Student: A tyrosine near the start of our target, a histidine kinase from Eubacteriales, is flanked by both helices of a 64-residue minibinder.

The target is: MSEELRVRYLSIALEKSERLEALIDEFFEITRFNLSNITLQYSKVNLTRLLEQLTYEFRPMFLEKNLKCELEMAPDVMISCDADRIQRVFDNLLRNAVNYSFDDGTIHIAATQNENNLCIQFVNCGNTIPQEKLERIFEQFYRLDSARSSGNGGAGLGLAIAKEIVELHKGTITARSENDIIEFEVTIPFS

The starting binder is: PKKEEYKIFFGEFLEENYEDLVEDLEELMKENGDDEESREMVEEIKDFYIELLKRAYKRVVKNL

The two are predicted to dock like this:
Amino acid sequence: MSEELRVRYLSIALEKSERLEALIDEFFEITRFNLSNITLQYSKVNLTRLLEQLTYEFRPMFLEKNLKCELEMAPDVMISCDADRIQRVFDNLLRNAVNYSFDDGTIHIAATQNENNLCIQFVNCGNTIPQEKLERIFEQFYRLDSARSSGNGGAGLGLAIAKEIVELHKGTITARSENDIIEFEVTIPFS
Amino acid sequence: PKKEEYKIFFGEFLEENYEDLVEDLEELMKENGDDEESREMVEEIKDFYIELLKRAYKRVVKNL
């Protein structure tokens, strides 16, 4: 690598760091005003259509790795939630599923119900995540080694954000991995 | 509850900033060749930037 090219990479890093600092300062100013006004906006949401739309929007990312996405749920499943925030949860989980999937694989999304809860599962085929890492996967800034190797894993905030949103909705999110299968399960109470 | 909602918002903000960095780094690498040295440099910059994001997150959360 030429010294000139090295300087160009470092210049990008410096520029982004300076802009980040400026944005954080602006964020602090806006934050003092908005803390009194931040609330979840609950509404009756057609979860089936939300997931159908989201998976459609992800099709370019699926095509990059030749992935298939299968959605198995009843038509018109309705739930009370903050649609924008819940969509963010599913976006983070789908992005995670794409990033960790083997090429040519299938991502399976299934929703099931019991008396008190809606359960949504995101399942993909990828390298088994050891239990010790599964216990940490929802920590802020935690990244799996495979995500670092692929170069597409983000900063490690997506799963932490998803967990916070789910818990604000009184739900739970869990992860399991065995036999090169990775599963995330979101449970949201009917209330 | 408002503090937890704000942490979510700030986390999303930081993730978007990281994605912007990655896009610029990948664009430069695409223009100048995707070799092992370039990939290593990009990964080092990503790691450095993540440390900046961690400090920013802690600073914001501490002041909530």

Tutor: That is target Y9. All structures and binding effects we discuss are computed, not measured. We compare each variant with the parent, the best design so far.

Student: What do the binder changes F9I and E23F, in helix 1, do to binding strength?

Tutor: Predicted strength increases, and this becomes the parent. Binder position 9 trades target F27 for I38, while position 23 has no steady contact before or after. Binder F10 also gains target I24. The hydrophobic face may settle better, but neither change can be credited alone.

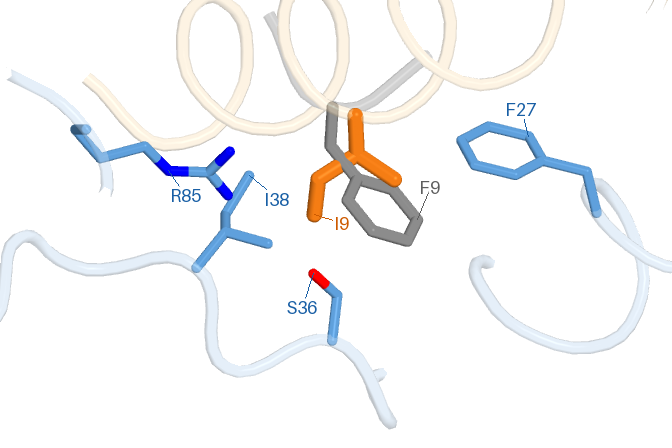
F9I near target F27, I38 and R85, with the old side chain gray, the new one orange and target residues blue. Each close-up shows one of several predicted models, with close polar atoms joined by dashes; the text goes by what most predictions agree on, which may be fewer bonds.

Student: How would D20P and E43L alter engagement?

Tutor: Modelled engagement is about the same, so the parent stays. In helix 2, L43 rests against target R148 and S149, where glutamate only grazed R148. Position 20 still brushes target K16. Proline can strain a helix, possibly cancelling a gain.

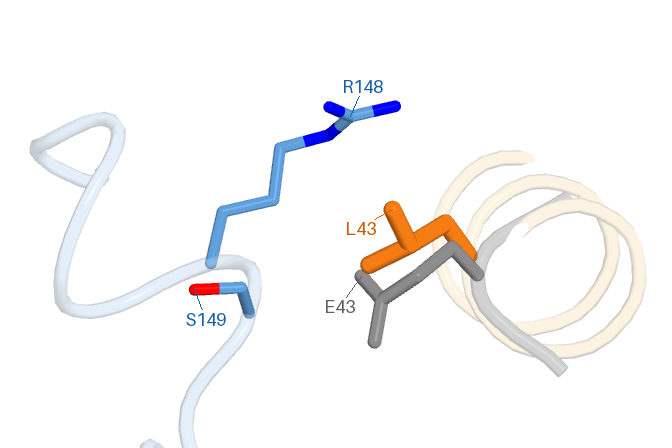
E43L beside target R148 and S149.

Student: Does F13L raise, lower or preserve binding?

Tutor: It raises predicted binding and is carried forward. This helix 1 position keeps target L23 and adds F141, and binder N17 gains a hydrogen bond to the backbone of target K16. A smaller, flexible hydrophobic side chain may fit better than the ring.

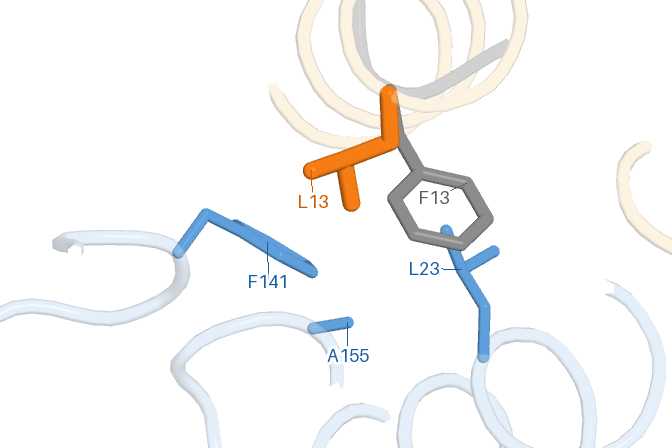
F13L near target L23 and F141, with the old binder laid onto the new pose.

Student: What is the impact of E16D?

Tutor: Computed binding strength is essentially unaffected, and the parent stays. Either acid reaches from helix 1 to form a salt bridge with target R143, so the shorter one seems sufficient here.

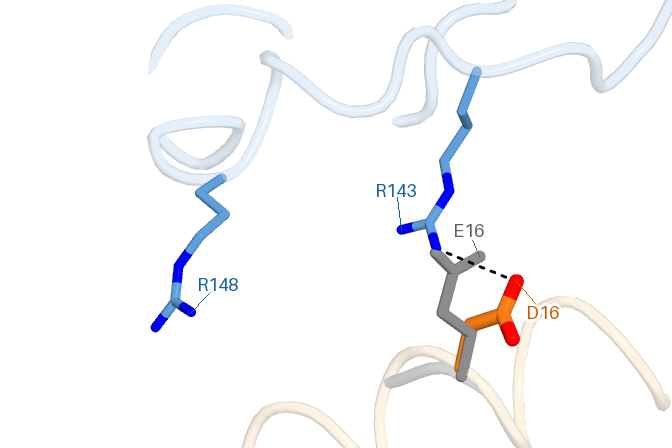
E16D beside target R143 and R148.

Student: How would I45Y affect engagement?

Tutor: It greatly weakens predicted engagement and is dropped. Both side chains lie against target Y9 and L10, but binder M41, a turn away in helix 2, loses target R6 and L10. The bulky ring may crowd a spot that isoleucine fits.

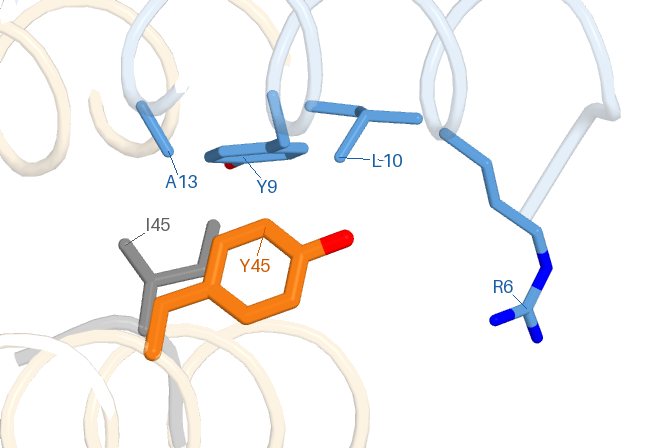
I45Y among target R6, Y9, L10 and A13.

Student: Does E16D with L25A raise, lower or preserve binding?

Tutor: The pair lowers predicted binding and is dropped. In helix 1, alanine only skims target I12, which leucine pressed against, and position 16 loses its salt bridge to target R143. Since E16D alone is tolerated, lost hydrophobic bulk is the likelier cause, though the changes may interact.

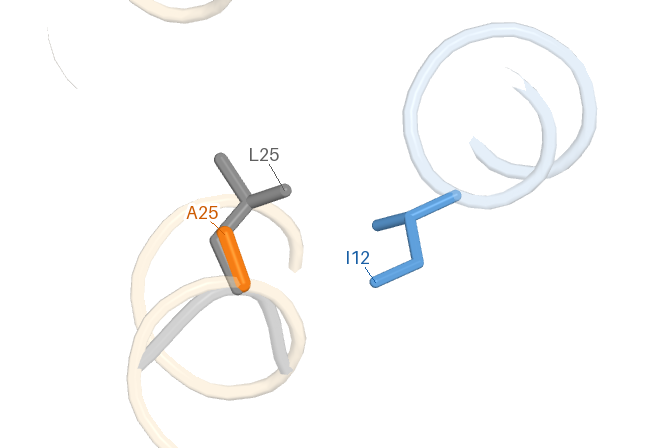
L25A near target I12, with the old binder laid onto the new pose.

Student: What does E31M do to binding strength?

Tutor: Predicted strength hardly moves, so E31 stays. Late in helix 1, a salt bridge with target R8 gives way to a glancing touch. Perhaps competition from water leaves that charge pair worth little.

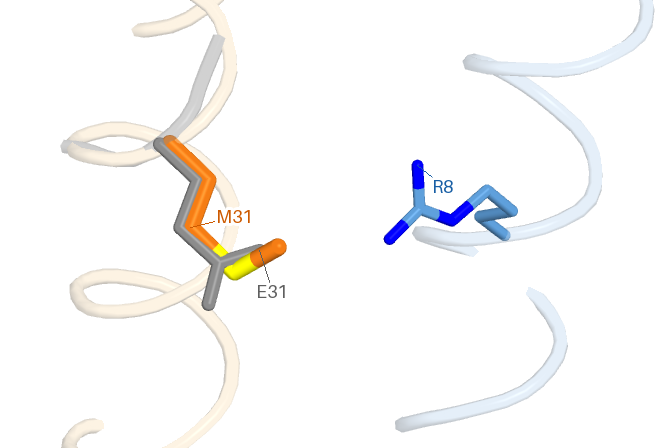
E31M near target R8, with the old binder laid onto the new pose.

Student: Would S38A alter engagement?

Tutor: Modelled engagement is unchanged, and so is the parent. Both small residues, early in helix 2, merely graze target M1 and Y9. Binder M41 loses target M1 at no evident cost.

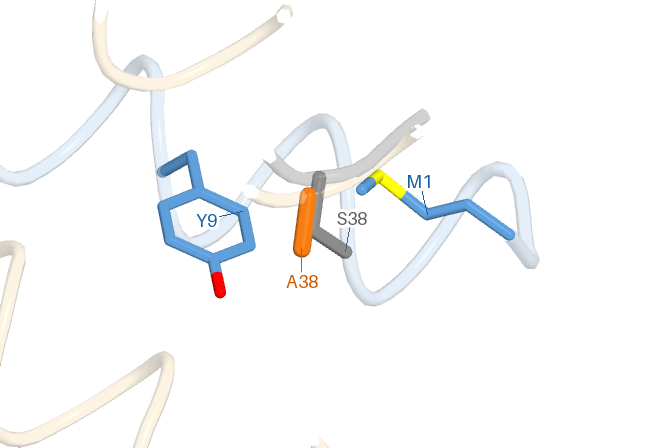
S38A beside target M1 and Y9.

Student: Does R59Y raise, lower or preserve binding?

Tutor: It raises computed binding and joins the parent. Near the end of helix 2, arginine leaned on target I24, whereas tyrosine meets target F28. Binder L52 also gains target L20. An aromatic ring plausibly suits this hydrophobic patch better than a charge.

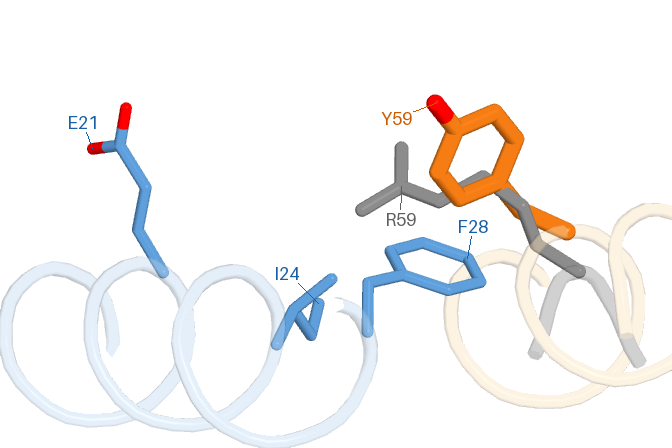
R59Y near target E21, I24 and F28.

Student: What impact do I8A and N17E have together?

Tutor: Predicted binding strength increases, and both helix 1 changes are kept. Position 8 has no steady contact either way. Position 17 exchanges its hydrogen bond to the backbone of target K16 for salt bridges with target R19 and R143, and touches L23 there too. Binder L13 also engages R143 while losing target F141. Charge pairing is the likely explanation, though this variant doesn't separate the changes.

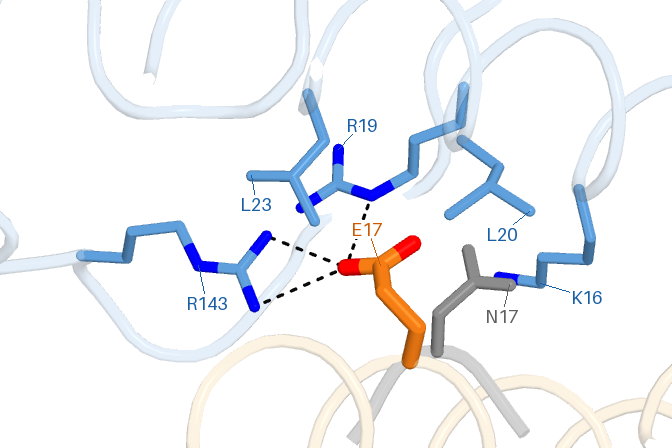
N17E among target K16, R19, L23 and R143.

Student: How would A56H affect engagement?

Tutor: Expected engagement stays about level, so alanine remains. From helix 2, histidine keeps target L20, adds I24 and hydrogen-bonds to E21. The contacts don't explain why that brings no gain.

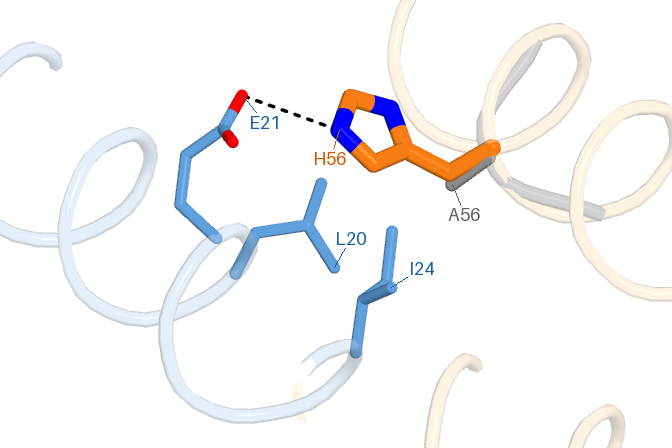
A56H beside target L20, E21 and I24.

Student: Does E17H raise, lower or preserve binding?

Tutor: It sharply lowers predicted binding, so E17 stays. Histidine lies against target K16, R19 and L20 and bonds to the K16 backbone, but the salt bridges vanish, as does binder L13's hold on target R143. That supports the inference that negative charge matters between these arginines.

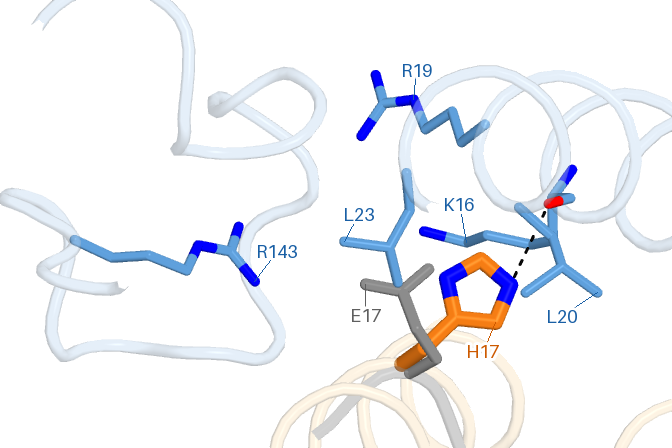
E17H among target K16, R19, L20 and R143.

Student: What do Y6S and L28F do to binding strength?

Tutor: Computed strength falls steeply, and both helix 1 changes are dropped. Y6 nestled against target T31, L35 and F141 and hydrogen-bonded to N34; serine only brushes target F27 and T31. Binder F28 keeps leucine's target partners, L5, R8, Y9 and I12. Losing the tyrosine looks costly, but crowding at position 28 could contribute.

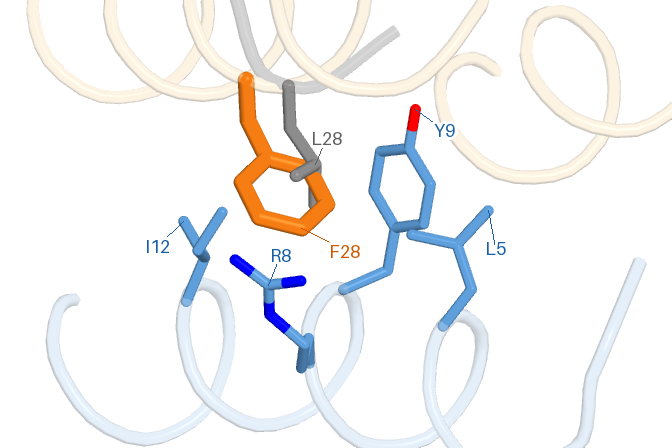
L28F among target L5, R8, Y9 and I12.

Student: How would G11A and S38N alter engagement?

Tutor: They weaken modelled engagement, and neither is kept. Position 11, in helix 1, has no steady contact either way. N38 meets target Y9 more closely than serine did, while binder M29's backbone loses its hydrogen bond to that tyrosine. Asparagine may disturb it, though G11A cannot be ruled out.

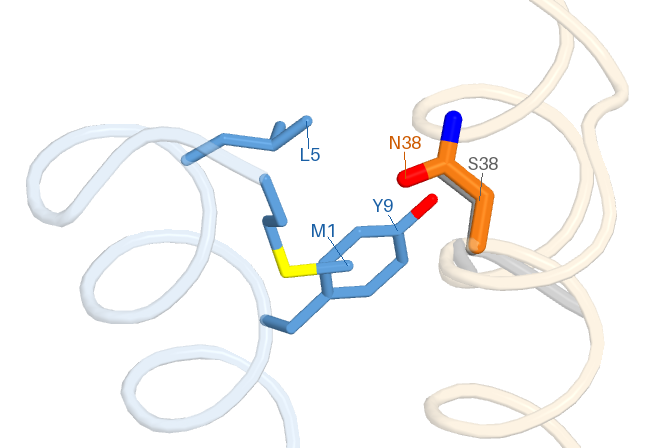
S38N near target M1, L5 and Y9.

Student: Does L13V raise, lower or preserve binding?

Tutor: It lowers predicted binding greatly, so leucine stays. Valine keeps target L23 and gains F141, but loses F27 and R143, including the backbone hydrogen bond. Binder F10 also loses target I24. Valine is shorter and less comfortable in a helix, and phenylalanine also fares worse, so leucine's shape seems to matter.

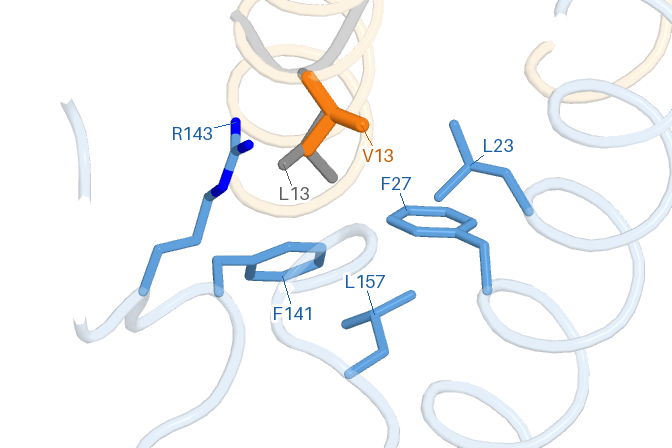
L13V among target L23, F27, F141 and R143.

Student: Which design comes out best?

Tutor: The one carrying I8A, F9I, F13L, N17E, E23F and R59Y: PKKEEYKAIFGELLEEEYEDLVFDLEELMKENGDDEESREMVEEIKDFYIELLKRAYKYVVKNL

It is predicted to bind far better than the start, with a confidently modelled interface.

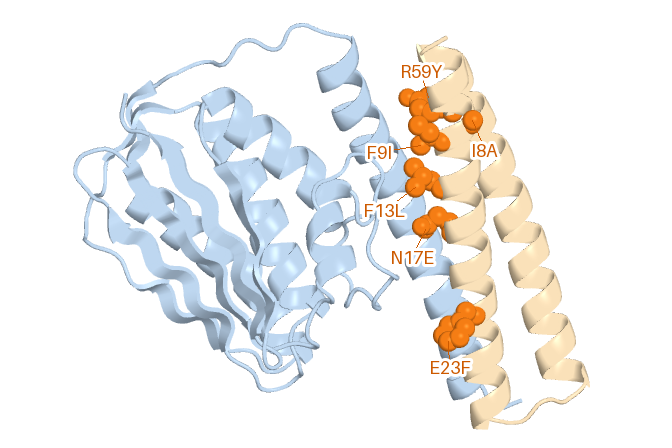
The final complex, with the target pale blue, the binder pale orange and side chains that differ from the start as orange spheres.

Student: So what does this target want from a binder?

Tutor: The predictions favor hydrophobic side chains fitted along its helical face: leucine at binder position 13 against target L23 and F27, tyrosine at 59 against target I24 and F28, and probably tyrosine at 6 by target T31 and L35. Around target Y9 and I12, they favor medium aliphatic residues, namely binder I45 and probably L25 and L28. They also favor glutamate at 17, between target R19 and R143, whereas the salt bridge from binder E31 seems dispensable.

They argue against tyrosine at binder position 45, valine or phenylalanine at 13 and histidine at 17, and less certainly against shrinking 6 or 25 or enlarging 38.